Student: What surface does this minibinder cover on its target, a DUF2946 family protein from Burkholderiales?

The target sequence is MDDIVKAAMAKWPKVPHCYAWLALDARGNWRMRDERAQALNLAGDTIRNPALQQFINRNYGVDDEGRWYFQNGPQKVYVDLEATPYISQLLPNQVWRLHTGEILDTLEKAHLLQDGSMTIQNGEQLAQVDDRDLVDVIALLRLNSDSIPDDQLWQIIETGHCDGALALQWHNNLIPVQLTTLARLMQENGFQSKPR

The starting design is MDDDDDDDDDESKSKLVKKFLEFVLEKVKDFPPEYREIPLFVLEILIKQFEKQGDDDEEILEEYMEIVEFYAEKIKKEVEE

Predicted complex (target, then binder):
Amino acid sequence: MDDIVKAAMAKWPKVPHCYAWLALDARGNWRMRDERAQALNLAGDTIRNPALQQFINRNYGVDDEGRWYFQNGPQKVYVDLEATPYISQLLPNQVWRLHTGEILDTLEKAHLLQDGSMTIQNGEQLAQVDDRDLVDVIALLRLNSDSIPDDQLWQIIETGHCDGALALQWHNNLIPVQLTTLARLMQENGFQSKPR
Amino acid sequence: MDDDDDDDDDESKSKLVKKFLEFVLEKVKDFPPEYREIPLFVLEILIKQFEKQGDDDEEILEEYMEIVEFYAEKIKKEVEE
Repeated sequence: MDDIVKAAMAKWPKVPHCYAWLALDARGNWRMRDERAQALNLAGDTIRNPALQQFINRNYGVDDEGRWYFQNGPQKVYVDLEATPYISQLLPNQVWRLHTGEILDTLEKAHLLQDGSMTIQNGEQLAQVDDRDLVDVIALLRLNSDSIPDDQLWQIIETGHCDGALALQWHNNLIPVQLTTLARLMQENGFQSKPR
Repeated sequence: MDDDDDDDDDESKSKLVKKFLEFVLEKVKDFPPEYREIPLFVLEILIKQFEKQGDDDEEILEEYMEIVEFYAEKIKKEVEE
């Protein structure tokens, strides 16, 4: 969190918080949702200015109720999450980059969801994989250390069941993969998709 | 349908918001482009909450202007270093 933001919080501690104006989409874009977009539940306009993106990213946090927010000086701007609190791309050489610009050097686990989406996780950093990279990430899945035929993979996704050790091959590591749902991830990680 | 009923509170808020936006734009006009967008974004979000609340409290908007001026002055000092 920026020092100027911390100073503003101390100076103006009672500024009312803001809801529904800011969203994080499943590709890691920050979206500004005006009153019409909120009323119609539209995605909103992408914030394209890199300085604004970086300002939001540096001042992104979560409260004790699992509500993720951008700290706009003294004001919390709560974020509507399309997916998870973080979004990650898979860059060349299997580098995981979060939408905040942070690089994940460690993965504790990953998840395969019923809709075929995947997440990776290190502590509080739970990140859905950008759908543009998902094919490359799925190719890293292993069952008992072996590659998985496509038809067997789709059966695992449909049934939510896997006999064996499902893992993600990442460099020289096999990261454990859990079959789950977004709803269960929200409950287990204590985050809210639509703070109000 | 009679759409001629203007709400004086809404018009007065709009004029007051425009006045403060013009003030902030003048304050940041000489910033490098990447730095001026942050105070303007801070102001934009604060004002949207103010407009949504339906209150015509000029003191709240003056507090928001102080917040934005604080950002602008701090950024100006960092740029000058």

Tutor: It covers a largely hydrophobic surface of helices, strands and loops, using its second and third helices. Every structure and outcome here is computed, and none is measured.

Student: The first trial is I67->K, at a binder isoleucine in helix 3 that rests on target W12 and P74. What happens?

Tutor: Predicted binding is weaker, and the binder cannot be placed reliably. A charge probably suits those nonpolar rings poorly. The start remains the running best, which only an improvement replaces.

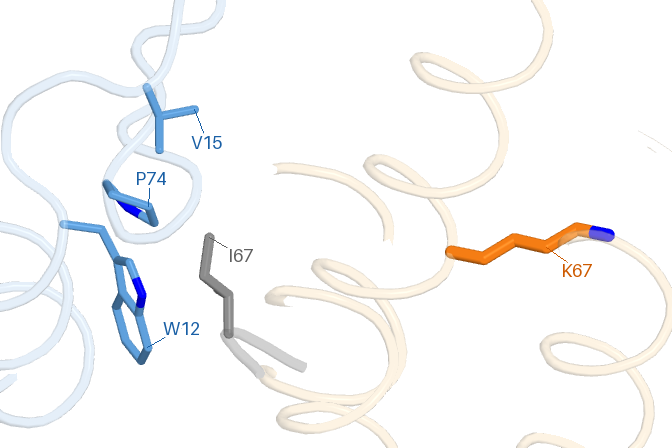
I67->K, overlaid on the earlier pose near target W12, V15 and P74, with the old side chain gray, the new one orange and target residues blue. Each close-up shows one of several predicted models, with close polar atoms joined by dashes; the text counts only contacts that most of the models share.

Student: What about F41->M with V42->I, in helix 2? F41 touches target M32, I47, L52, I56 and F70, while V42 meets target F55 and N72.

Tutor: The pair comes out behind in the prediction, with no dependable binding arrangement. The hydrophobic fit may be disturbed, but neither mutation can be blamed alone.

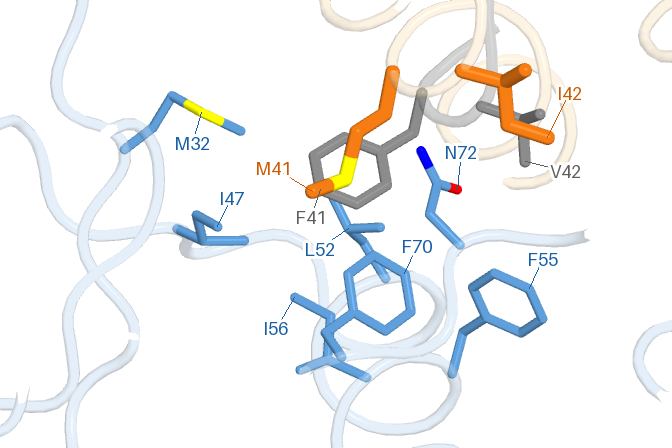
F41->M and V42->I among target M32, L52, F55, F70 and N72.

Student: And Q53->M, where the helix 2 glutamine grazes target P16?

Tutor: Predicted binding is essentially unchanged. Methionine finds no lasting contact, so it seems to add nothing.

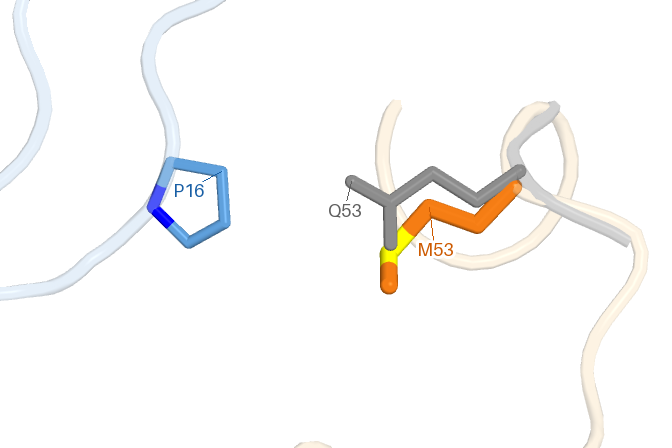
Q53->M beside target P16.

Student: Binder I45, in helix 2, leans on target M32. How does I45->L fare?

Tutor: Predicted binding is stronger, making this the running best. L45 reaches target M32, F70 and V77 and makes a backbone hydrogen bond to Q75, while binder Q49 gains target H17. Leucine branches farther from the backbone, which probably fits these strands better.

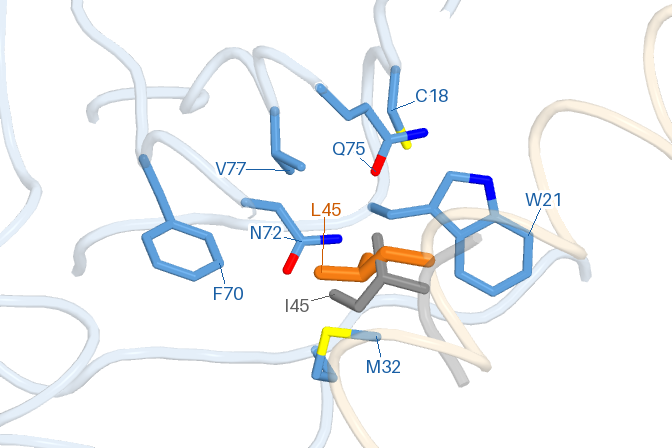
I45->L with target M32, F70, Q75 and V77.

Student: Next come E44->M and Q49->G, on the same helix. E44 brushes target M32; Q49 lies against target P16 and H17, hydrogen bonding to the latter's backbone.

Tutor: They come out ahead in the prediction, and both are kept. M44 settles on target W21 and M32, while G49 makes only faint contacts. Binder K48 gains a salt bridge to target E35, though binder E51 nears that same negative charge and L45 loses target M32. Better nonpolar packing may outweigh the losses, but the credit cannot be divided.

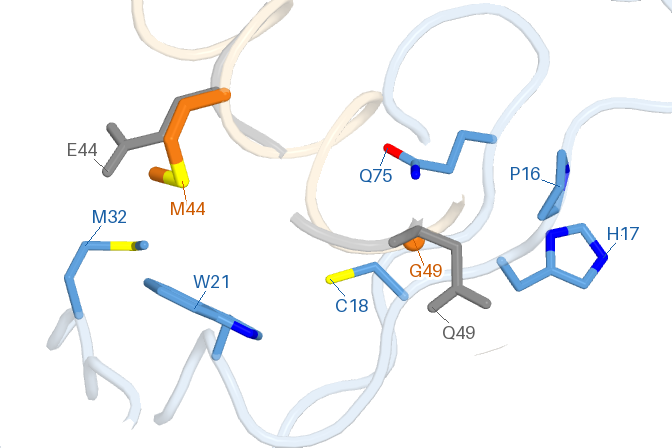
E44->M and Q49->G near target P16, H17, W21 and M32.

Student: What does E37->A do? This helix 2 glutamate touches target N49 and hydrogen bonds to it.

Tutor: It weakens predicted binding. Alanine hardly reaches N49, so the lost bond plausibly matters in this design.

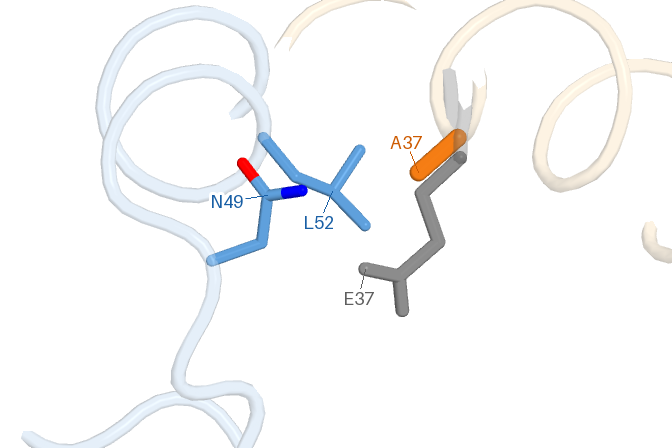
E37->A near target N49 and L52.

Student: How about E34->G with L46->Y, also in helix 2? E34 touches target A51 and makes a backbone hydrogen bond to N49; L46 rests on target Q75.

Tutor: This variant falls behind in the prediction. G34 keeps the bond but loses A51. Y46 contacts target N72, P74 and Q75 and bonds to the N72 backbone. Glycine may loosen the helix, or tyrosine may fit awkwardly despite its added contacts.

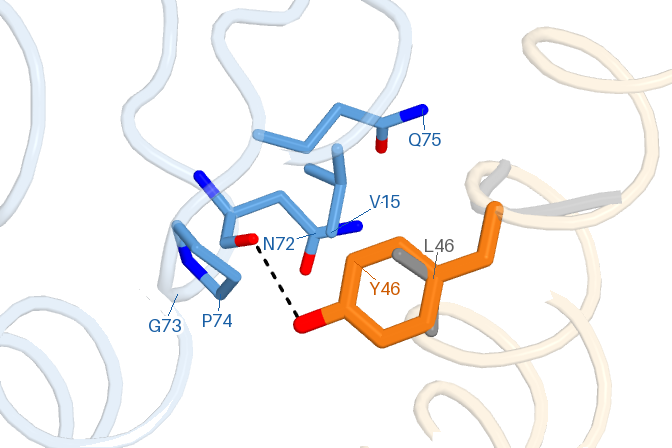
L46->Y beside target N72, P74 and Q75.

Student: The binder's own F70, in helix 3, covers target I4, A8 and W12. What follows from F70->W?

Tutor: The prediction is about level, so phenylalanine stays. Tryptophan covers the same residues, apparently gaining nothing from its size.

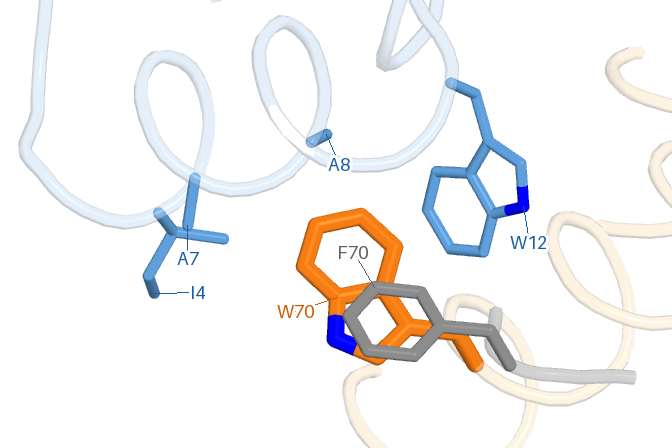
Binder F70->W against target I4, A7, A8 and W12.

Student: Now F41->M comes with I67->M. F41 occupies the pocket around target M32 and L52, and I67 meets target W12 and P74.

Tutor: Predicted binding holds steady, and neither is kept. M41 retains the pocket except for target I47, and M67 retains both partners. Binder E37 gains target L52 and L45 regains target M32, while V42 loses target F55. Methionine seems tolerable at both sites, casting suspicion on V42->I earlier, although the surrounding design differs.

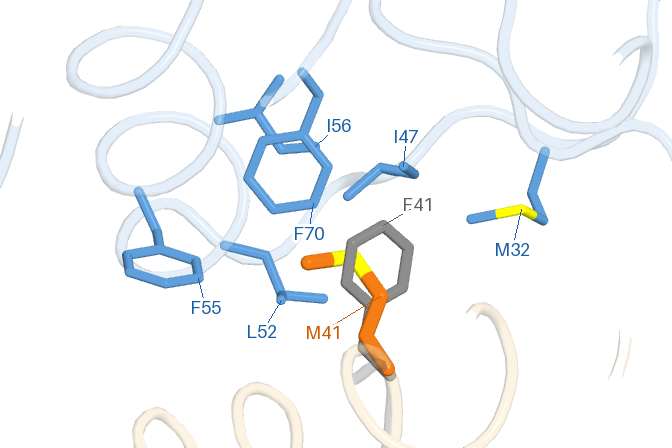
F41->M among target M32, I47, L52, I56 and F70.

Student: And F41->L in that pocket, together with E51->F, at the helix 2 glutamate near target E35?

Tutor: Predicted binding is far weaker, and no trustworthy placement emerges. Leucine might fill the pocket poorly, or phenylalanine might not suit the polar edge; there are no contacts to decide between them.

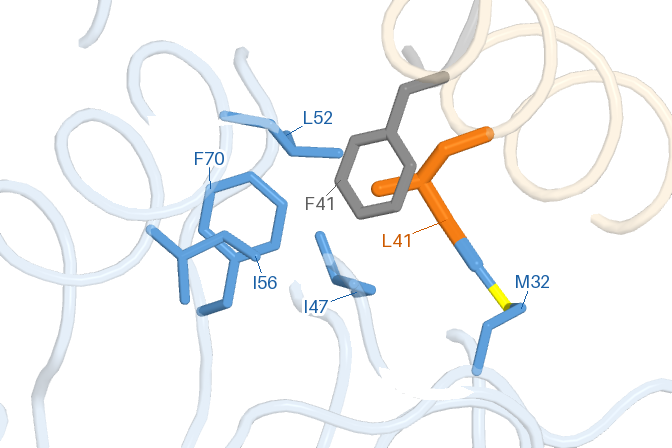
F41->L with target M32, I47, L52, I56 and F70.

Student: What of Q53->A with K74->E? Q53 now lies on target P16, and K74, in helix 3, on target I4.

Tutor: Together they strengthen predicted binding and join the running best. Both retain their partners, so contacts don't explain the gain. Alanine's preference for helices or the altered charge could contribute.

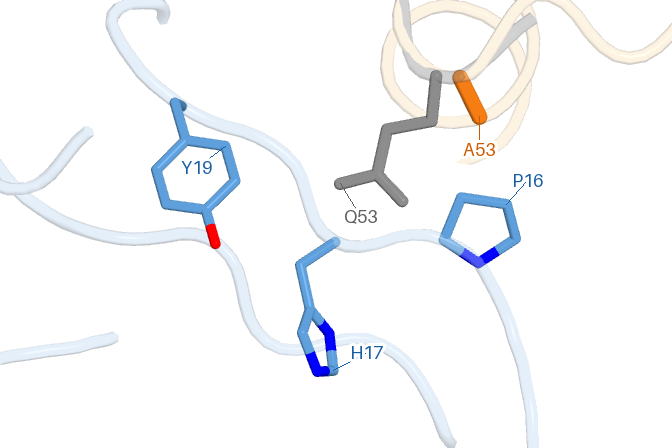
Q53->A near target P16, H17 and Y19.

Student: Another trial combines I67->K and F70->W. Binder I67 touches target W12 and P74, and binder F70 touches target I4, A7, A8 and W12.

Tutor: The combination comes out behind in the prediction. K67 loses P74, and W70 loses I4 and W12. Binder E66 and Y71 also let go of target W12 and V5, respectively. Given the single mutations, lysine is the likelier cause.

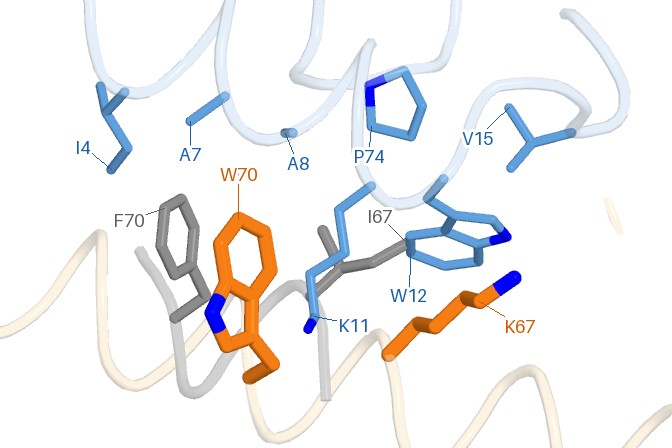
I67->K and F70->W near target I4, A7, A8, W12 and P74.

Student: What about S14->R in helix 1 and P39->L in helix 2? Neither original residue consistently touches the target.

Tutor: Predicted binding weakens. The replacements make no regular contact either, yet binder E34 and Y35 lose target A51, V42 loses target F55, and binder I60 and Y64 gain target P16. Perhaps the binder's shape shifts.

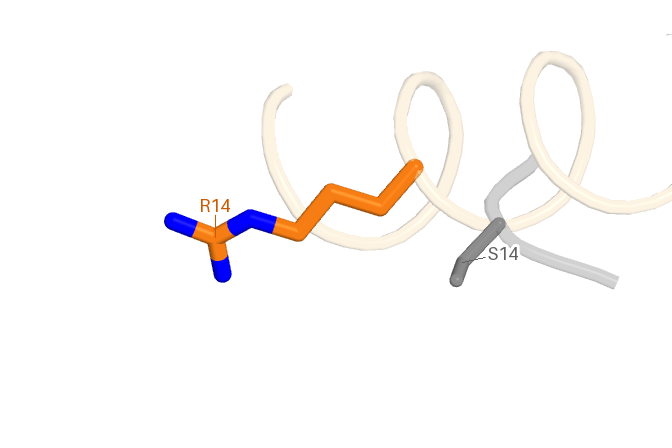
S14->R, with no target residue close enough to draw.

Student: Then F23->K with Y71->F? F23, in helix 1, has no stable target contact. Y71, in helix 3, touches target I4, V5, F55 and G73, hydrogen bonding to the G73 backbone.

Tutor: This pair comes out ahead in the prediction and is carried forward. F71 loses the bond but keeps those neighbors and adds target A8, while binder L45 gains target N72. A wholly nonpolar ring may suit this patch, though K23 could contribute indirectly.

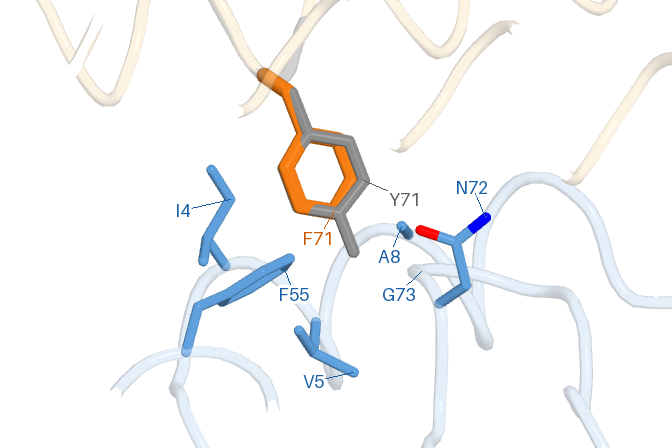
Y71->F among target I4, V5, A8, F55 and G73.

Student: How do V42->W and E66->L fare? V42 sits against target F55 and N72, with a backbone hydrogen bond to N72. E66, in helix 3, skims target W12.

Tutor: They come out far behind in the prediction. Both keep their contacts, and binder E63 gains a hydrogen bond to target W12. However, binder L45, F70 and F71 lose target N72, A7 and F55, respectively. The bulky tryptophan may wedge the surfaces apart, though its effect isn't isolated.

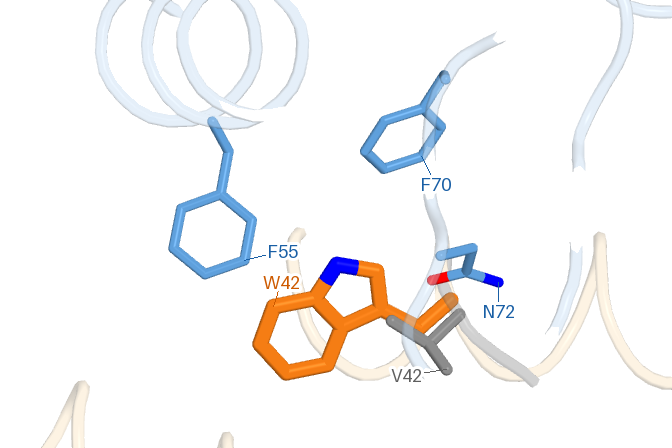
V42->W against target F55, F70 and N72.

Student: And L46->E? The leucine rests on target Q75 and makes a backbone hydrogen bond to it.

Tutor: Predicted binding is weaker. Glutamate loses the bond and only brushes target N72 and Q75, although binder Y64 gains target P16. The charged group probably prefers water to packing here.

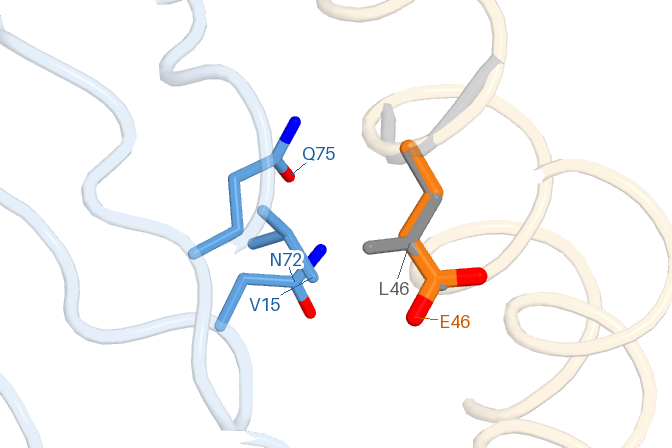
L46->E near target V15, N72 and Q75.

Student: What happens when S14->R accompanies E37->A? S14 lies off the interface, and E37 still hydrogen bonds to target N49.

Tutor: The prediction shows little difference, so neither is adopted. R14 stays clear of the target, and A37 scarcely meets N49. Contacts don't explain why alanine is tolerated now; the bond's value may depend on the rest of the design.

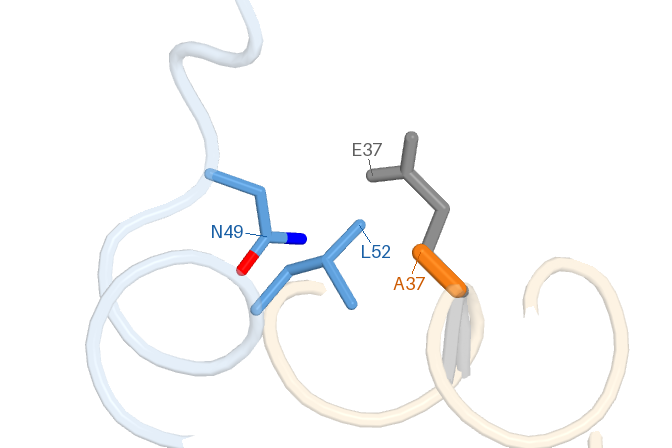
E37->A beside target N49 and L52.

Student: Which design is best overall?

Tutor: The one carrying F23->K, E44->M, I45->L, Q49->G, Q53->A, Y71->F and K74->E. Its predicted binding is far stronger than the start's, and its interface is modelled with confidence.

Its sequence is MDDDDDDDDDESKSKLVKKFLEKVLEKVKDFPPEYREIPLFVLMLLIKGFEKAGDDDEEILEEYMEIVEFFAEEIKKEVEE

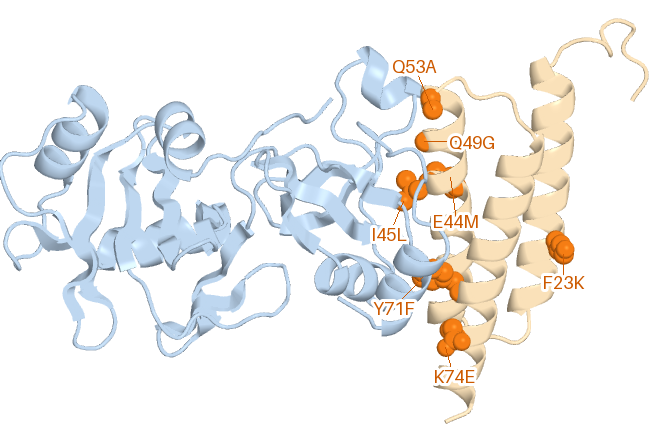
The final complex, with the target pale blue, the binder pale orange and side chains that differ from the start as orange spheres.

Student: So what does this target want from a binder?

Tutor: The predictions favor closely fitted nonpolar side chains. On helix 2, that means F41 in the pocket around target L52, a compact V42 against target F55, L45 reaching target F70 and V77, and L46 on target Q75. On helix 3, they favor an uncharged, hydrophobic residue at 67 against target W12 and P74, and aromatic rings at 70 and 71 over target I4 and A8.

Only L45 shows a predicted gain by itself; the other kept mutations, including M44 on target W21, arrive in pairs. At the edges, binder K48 pairs with target E35, and binder E37 bonds to target N49, with a benefit that seems to vary.

The predictions argue against lysine at 67 and glutamate at 46. Less certainly, since these come from paired mutations, they also discourage extra bulk at 42, leucine at 41 and replacing P39.